# An antibody Fv against ribosomal protein S13

The binder covers a largely helical surface where exposed isoleucine and leucine side chains lie among charged residues and short loops. The target is 30S ribosomal protein S13 from Burkholderiales, possibly a single domain of it.

Target sequence: MSMAATTKVVSDRELEIAFLGTNFGGADHRKLIEIGVLKKAAGHHCGHTLTRIMIGLKLIGTRGNVLKRGRELLGAAYHELMLNGG

Starting Fv: VH: EVQLVESGGGLVKPGGSLRLSCAASGFDDDYQYMHWVRQTPEKRLEWVATINIFINATYFPDSVKGRFTISRDNAKNSLYLQMNSLRAEDTAVYYCARSFDDDDDPGFVGLDVWGQGTTVTVSS VL: DIVMTQTPLSLSVTPGQPASISCKSSQRLVDTKDNNMLNWYLQKPGQSPQLLIYYASKRFSGVPDRFSGSGSGTDFTLKISRVEAEDVGVYYCMQVLRAPLTFGGGTKVEIK

The predicted pose of the binder on its target:
């Protein structure tokens, strides 16, 4: 059993609830929000439903701006990548 | 002051249909999740539906999946629970409820507002 | 599904005396942020349930401090330090870790 570094920012339970009843059933929900917030930070578009999920998780604002929680998530995800790459 | 009022309960025959309403008032438009919970004659509490208001995603336990659906009327700030193919075991008091989240945990934490309930009786 | 088991089924308490209610879950209720996702509700006669405790031990707004919750993992306890007449009703625990959300069978508290 392994935990991604971002579980301390957004728990597995938060993800399960946020994606409950959506079309993302087989997808890696954690990867989706990690990539989604990164896309928003870089000024790229995300799908409508994923964007609203990230708003509900308070990772981004209603204008697509990355919020404090979103920045923490990016920090944890980037730190994990540096450790694995380096 | 947040209030929830259920209506639409009544007597219905097995195999019949009924639509319950949940009218919400006093909300400040920042809630994310609404739920339906029922209480059986034996006083057991059972969760029967959740809707994520932000994305209109709904979820139901296996006991009612395929028979119950949720719809919304945002103009009236109301939720509707459509119950089809009703069975005797669906007899219960039906509550709608709101959940809240914590400052640092925007998930569902608990059911902080409950309506007064509406009674559904499924009997021959 | 996570099964929630409450004991006792009923409890008769002399006014002013303490009461204790147990709730056990079939699976651990701890999330990855170390929160125990367990609620306690009170349903007074003729009323809908009302939230008392969340995160296993945190009192909801307006709940008197004679109510306290404790426990972690799979074993949880609600204590009332001095039972009052207004505390009569049925107490339910509820896990909110994962769907399907499930309740305990209830504990009826009466004054003798």
């Amino acid at each position: 059993m392994s935990m991604a570094a971002t579980t301390k920012v957004v728990s597995d339970r938060e993800l399960e609830i946020a994606f409950l009843g959506t079309n993302f059933g087989g997808a890696d929900h954690r990867k989706l929000i990690e990539i989604g917030v990164l896309k928003k930070a870089a000024g790229h578009h995300c799908g409508h439903t994923l964007t609203r999920i990230m708003i509900g998780l308070k990772l981004i604002g209603t204008r697509g701006n990355v919020l404090k929680r979103g920045r923490e998530l990016l920090g944890a995800a980037y730190h994990e990548l540096m450790l694995n790459g380096g | 002051e947040v209030q929830l009022v259920e209506s639409g309960g009544g007597l219905v025959k097995p195999g019949g249909s009924l639509r319950l309403s949940c009218a919400a008032s006093g909300f400040d438009d920042d809630y994310q999740y609404m739920h339906w919970v029922r209480q059986t004659p034996e006083k057991r509490l059972e969760w029967v539906a959740t809707i994520n208001i932000f994305i209109n995603a709904t979820y139901f336990p296996d006991s009612v999946k395929g028979r119950f659906t949720i719809s919304r009327d945002n103009a009236k700030n109301s939720l509707y629970l459509q119950m089809n193919s009703l069975r005797a075991e669906d007899t219960a008091v039906y509550y709608c409820a709101r959940s809240f989240d914590d400052d640092d945990d925007p998930g569902f934490v608990g059911l902080d507002v409950w309506g007064q309930g509406t009674t559904v009786t499924v009997s021959s | 599904d996570i099964v929630m088991t409450q004991t006792p089924l009923s409890l008769s308490v002399t006014p002013g005396q303490p009461a204790s209610i147990s709730c056990k879950s079939s699976q651990r209720l701890v999330d990855t942020k170390d929160n125990n996702m367990l609620n306690w509700y009170l349903q007074k006669p003729g009323q809908s349930p009302q939230l008392l405790i969340y995160y296993a031990s945190k009192r909801f707004s307006g709940v008197p401090d004679r109510f306290s919750g404790s426990g972690s993992g799979t074993d949880f306890t609600l204590k009332i330090s001095r039972v009052e007449a207004e505390d009569v009703g049925v107490y339910y625990c509820m896990q909110v870790l994962r769907a399907p959300l499930t309740f305990g069978g209830g504990t009826k508290v009466e004054i003798k």

Every structure and binding effect described here comes from prediction, and none is measured. Numbering is sequential along each chain and follows no antibody scheme. Each variant is made from, and compared with, the baseline, meaning the best design so far.

## CDR-L1 and the target's N-terminal region

Heavy-chain D104S with light-chain D31N is predicted to impair binding severely. In the baseline, light-chain D31 lies against target R13, while heavy-chain D104 only grazes target R69. The variant cannot be placed reliably, so its contacts are unknown. Each edit removes a negative charge near an arginine, which may cost electrostatic attraction.

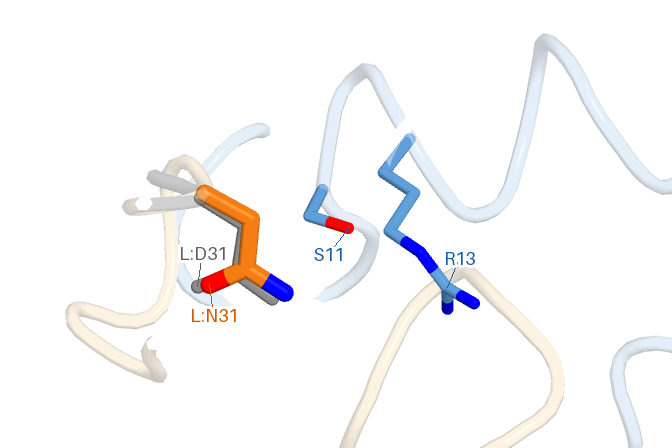
Light-chain D31N is overlaid on the baseline pose near target S11 and R13, with the old side chain gray, the new one orange and target residues blue. Throughout, dashed lines are the polar contacts of just the one model drawn; the text follows the consensus of the predictions, so the two can differ.

With light-chain D31K and T32N, predicted binding is much weaker. The original residues touch target R13 and M3, respectively, and no dependable pose emerges for their replacements. Lysine could repel R13, though its effect cannot be separated from the asparagine's.

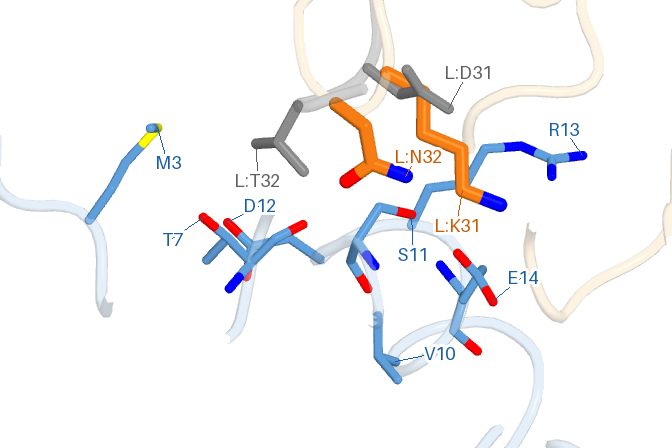
Light-chain D31K and T32N are overlaid on the baseline pose beside target M3, T7 and V10 through E14.

## Around target R13, E14 and I17

Heavy-chain Y33F with light-chain V96F leaves predicted binding essentially unchanged, and the starting design remains the baseline. Heavy-chain F33 still rests on target I17 but loses the tyrosine's hydrogen bond to that residue's backbone. Light-chain position 96 keeps its backbone hydrogen bond to target R13, and light-chain K33 gains contact with target V9. The tyrosine hydroxyl appears dispensable, unless the other changes compensate for it.

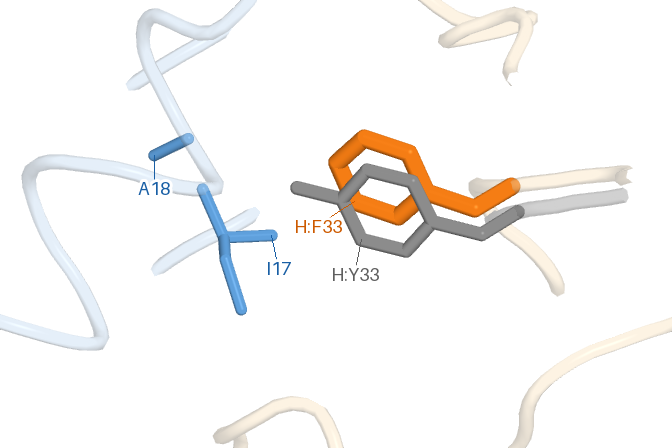
Heavy-chain Y33F is shown with target I17 and A18.

Heavy-chain G107A with light-chain V96I is predicted to improve binding. The glycine in CDR-H3 hardly reaches target R13 and E14, whereas alanine sits against E14 and I17. Light-chain I96 retains the backbone hydrogen bond to target R13 and adds packing there, while light-chain K33 again picks up target V9. Each edit adds a single carbon, plausibly filling spare room at the interface. Both are carried forward.

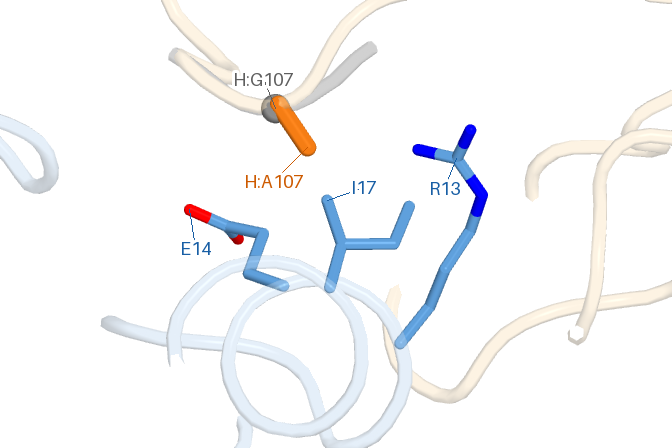
Heavy-chain G107A appears beside target R13, E14 and I17.

The modelled interaction gets far weaker with heavy-chain D105Y and F108N. Baseline D105 touches target E14 despite their like charges, and F108 covers target I17 while its backbone hydrogen-bonds to R13. The variant's placement is uncertain. Exchanging a hydrophobic ring for a small amide beside I17 may cost more than any relief of repulsion returns.

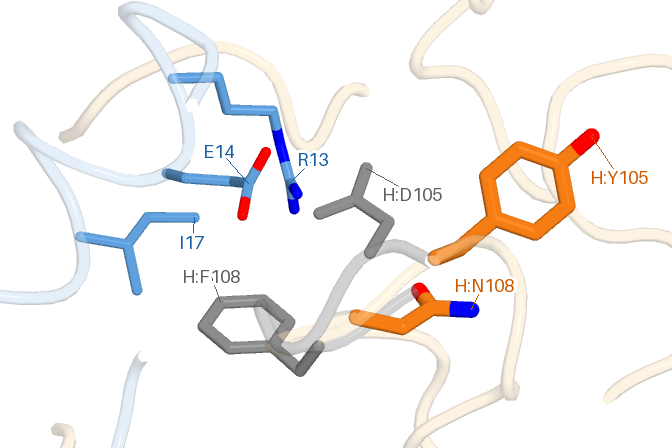
Heavy-chain D105Y and F108N are superimposed on the baseline pose with target R13, E14 and I17.

For heavy-chain Y33R with D103N, predicted binding is sharply reduced. Before the edits, Y33 lies on target I17 and D103 just brushes target K58; afterward, there is no trustworthy binding arrangement. Since phenylalanine is tolerated at position 33, a charged arginine may be a poor substitute for a ring against isoleucine. Losing the aspartate could also contribute.

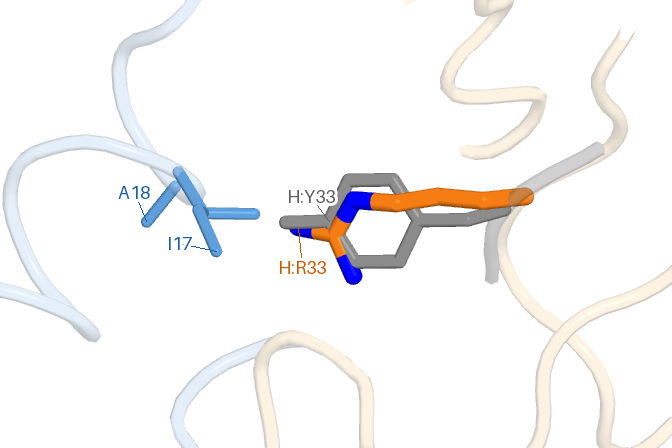
Heavy-chain Y33R is drawn next to target I17 and A18.

## CDR-H2 and the helix carrying target R52

Pairing heavy-chain F54L with light-chain M37W makes predicted binding stronger. Heavy-chain L54 keeps the backbone hydrogen bond to target R52 but gives up the ring's contact with target G56. Light-chain W37 lies against target R13, as methionine does, and its broad aromatic face may suit arginine's flat, charged group better.

Elsewhere, light-chain L97 gains a backbone hydrogen bond to target R13 and light-chain K33 reaches target V10, while light-chain T32 loses a hydrogen bond and packing at target D12. Both edits enter the baseline, with their separate contributions unresolved.

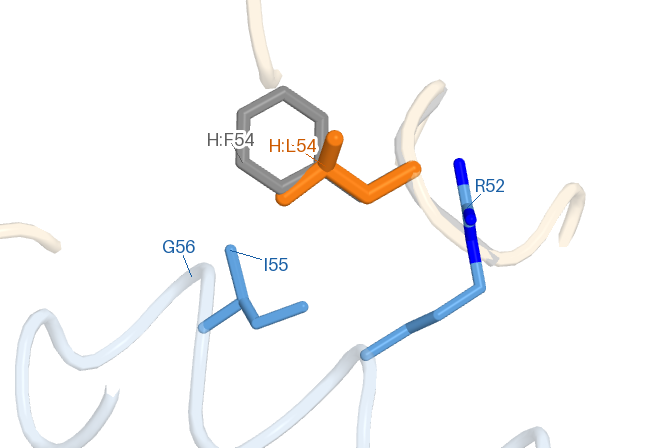
Heavy-chain F54L is shown alongside target R52, I55 and G56.

Heavy-chain A57F and D101W together are predicted to impair binding. Position 57 trades contact with target G21 for contact with R52. W101 still touches target K58 but cannot make the aspartate's salt bridge. Heavy-chain I55 also loses target I53, although light-chain T32 recovers its contacts with target D12. The added bulk seems not to repay the lost charge pair and altered packing.

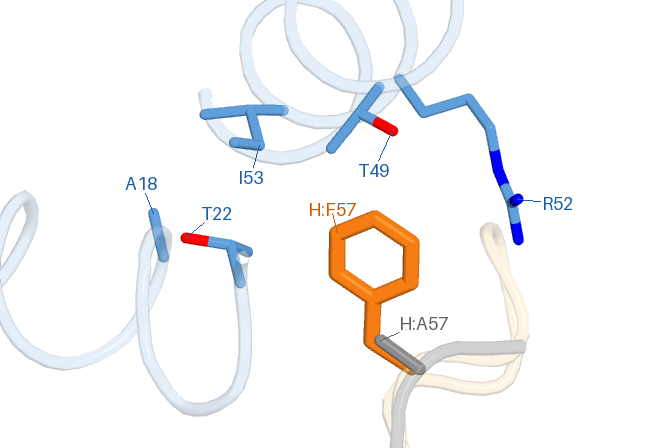
Heavy-chain A57F is shown near target A18, T22, T49, R52 and I53, with the baseline binder laid onto the variant's pose.

## CDR-L1 along target T7 to E14

Predicted binding is improved by heavy-chain D102T with light-chain T32D. Neither residue at heavy-chain position 102 makes a consistent target contact. Light-chain position 32 shifts from target M3 to T7, S11 and D12, and hydrogen-bonds to the D12 backbone. This fit may outweigh the repulsion between the two aspartates, though an indirect benefit from D102T is also possible.

Packing is lost between heavy-chain D105 and target E14, and between light-chain K33 and target V10. This variant becomes the baseline.

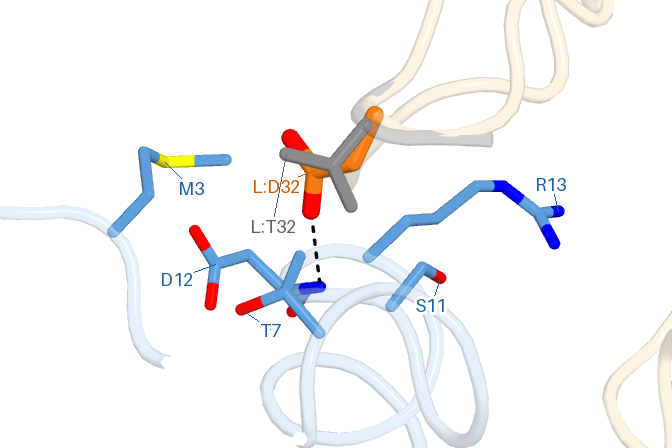
Light-chain T32D appears with target M3, T7, S11, D12 and R13.

With heavy-chain Q32L and light-chain K33D, the modelled interaction gets much weaker. Baseline heavy-chain Q32 touches target G56. Light-chain K33 lies along target V9 and S11, hydrogen-bonds to the V9 backbone and forms a salt bridge with E14, albeit near the positive R69. The variant yields no reliable contacts to compare. Charge reversal beside E14 is a likely cause, but Q32L is not tested separately.

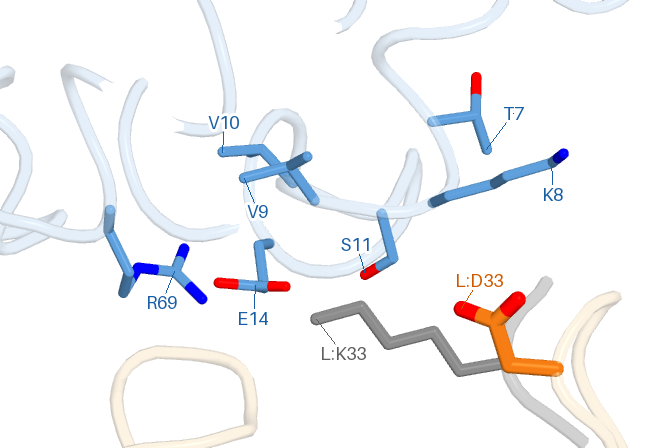
Light-chain K33D is overlaid on the baseline pose among target T7 through S11, E14 and R69.

## CDR-H3 and the flanking CDR-L3 and CDR-H2

Heavy-chain P106D with light-chain L97Y reduces predicted binding. Proline nestles against target L57, K58 and R69; aspartate loses that packing and brings a negative charge close to target E14. Light-chain Y97 preserves leucine's contacts with target R13.

Neighboring contacts shift too. Heavy-chain D105 leaves the vicinity of target E14 for R69, and heavy-chain A107 loses target I17 while gaining a backbone hydrogen bond to R13. This suggests that proline's rigid ring helps shape the loop.

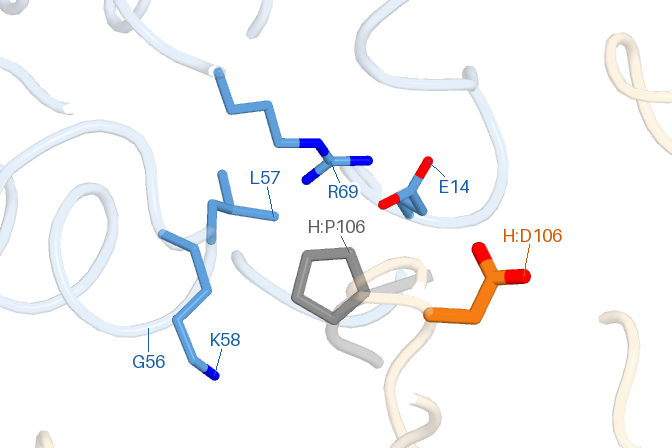
Heavy-chain P106D is drawn with target E14, G56, L57, K58 and R69.

Heavy-chain N52M plus light-chain I96Q is predicted to impair binding greatly. In the baseline, heavy-chain N52 only skims target A18, and light-chain I96 hydrogen-bonds through its backbone to target R13. These contacts do not explain the loss, and the variant has no well-defined pose. Methionine might crowd the site, or polar glutamine might disturb a position that otherwise holds hydrophobic residues.

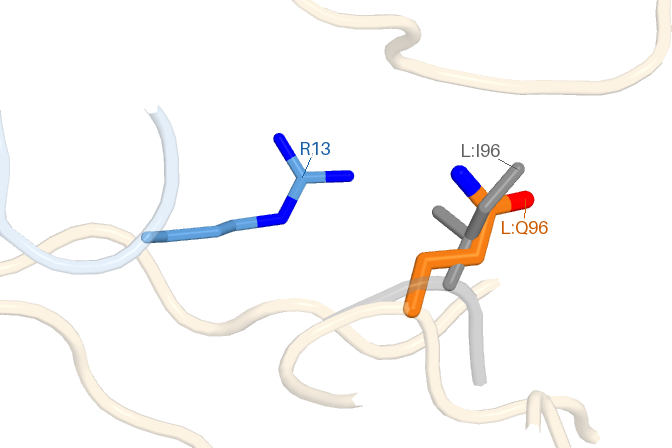
Light-chain I96Q is shown beside target R13.

Predicted binding is weaker with heavy-chain L54V and D101Y. V54 touches target R52 but lacks the backbone hydrogen bond, and Y101 replaces the salt bridge to target K58 with simple packing. Heavy-chain Q32 gains a hydrogen bond to the target G56 backbone, and heavy-chain D105 and A107 gain contact with target E14. As with D101W, an aromatic ring appears a poor exchange for the charge pair, though neither edit is tested alone.

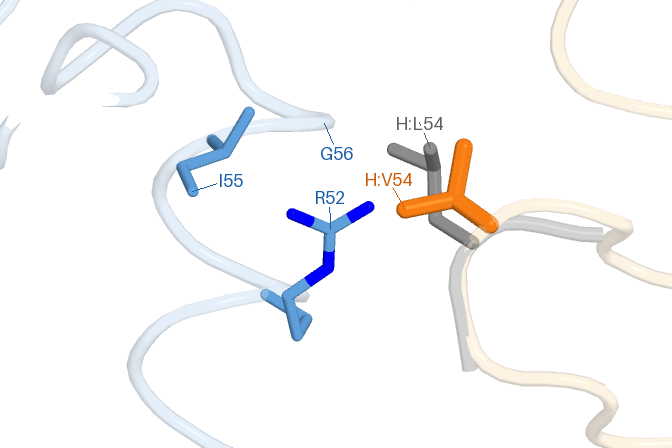
Heavy-chain L54V appears near target R52, I55 and G56.

Heavy-chain D105R with F108L makes the modelled interaction far weaker. Arginine exchanges one like-charge neighbor, target E14, for another, target R69. L108 keeps both the packing against target I17 and the backbone hydrogen bond to R13, but the salt bridge from heavy-chain D101 to target K58 disappears. Repulsion or the smaller side chain at position 108 may shift the loop enough to break it.

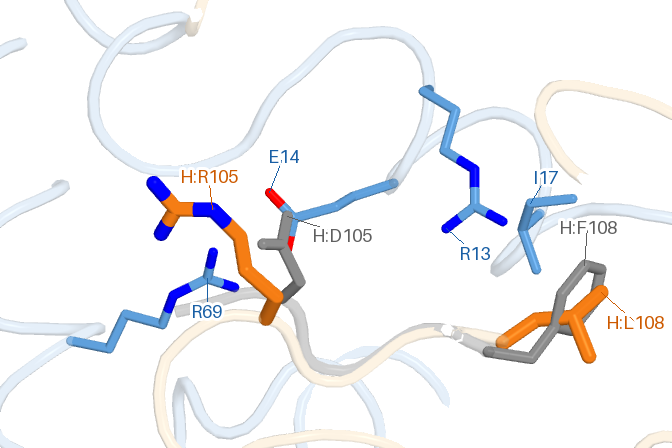
Heavy-chain D105R and F108L are shown with target R13, E14, I17 and R69.

For heavy-chain A57T with D104I, predicted binding is reduced. Threonine keeps the contact with target G21, adds T22 and hydrogen-bonds to the L20 backbone. Position 104 retains its backbone hydrogen bond to target R69. The contacts leave the decline unexplained, although removing a negative charge near R69 may matter.

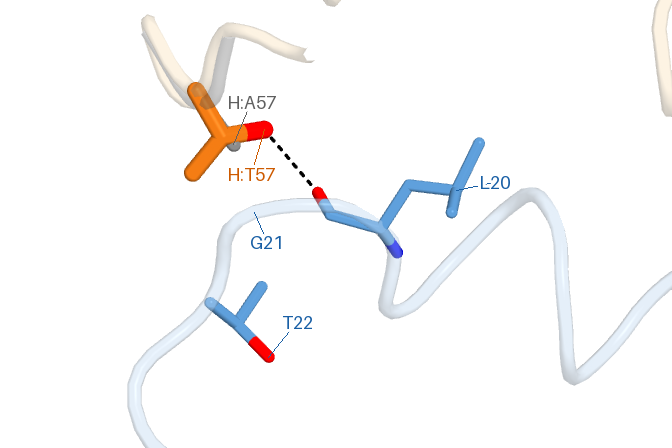
Heavy-chain A57T is drawn beside target L20, G21 and T22.

## The whole interface

The best design carries heavy-chain F54L, D102T and G107A with light-chain T32D, M37W and V96I. Its predicted binding is much stronger than the starting design's, and its interface is modelled with confidence.

Final Fv: VH: EVQLVESGGGLVKPGGSLRLSCAASGFDDDYQYMHWVRQTPEKRLEWVATINILINATYFPDSVKGRFTISRDNAKNSLYLQMNSLRAEDTAVYYCARSFDTDDDPAFVGLDVWGQGTTVTVSS VL: DIVMTQTPLSLSVTPGQPASISCKSSQRLVDDKDNNWLNWYLQKPGQSPQLLIYYASKRFSGVPDRFSGSGSGTDFTLKISRVEAEDVGVYYCMQILRAPLTFGGGTKVEIK

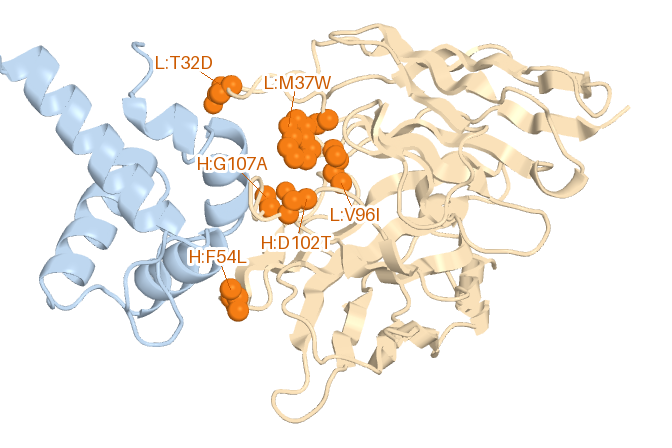
The final complex has the target in pale blue and the binder in pale orange, with side chains that differ from the start as orange spheres.

Because the edits come in pairs, preferences at single positions are inferences. The predictions favor hydrophobic cover for target I17, with aromatic rings at heavy-chain positions 33 and 108 and alanine at 107. Nearby, they favor heavy-chain P106 against target L57, K58 and R69. Target R13 is best served by light-chain W37 and by backbone hydrogen bonds from hydrophobic light-chain I96 and L97. In CDR-H2, the favored set is heavy-chain L54 and I55 at target R52, with a small A57 at target G21.

The favored charge pairs are heavy-chain D101 with target K58 and light-chain K33 with target E14, accompanied by light-chain D32 at the target D12 backbone. The predictions argue against trading these salt bridges for bulk or reversed charge, and against putting strongly polar side chains on target I17. They also support keeping aspartate at light-chain position 31 and heavy-chain positions 103 to 105, even where it makes little contact or sits near a like charge.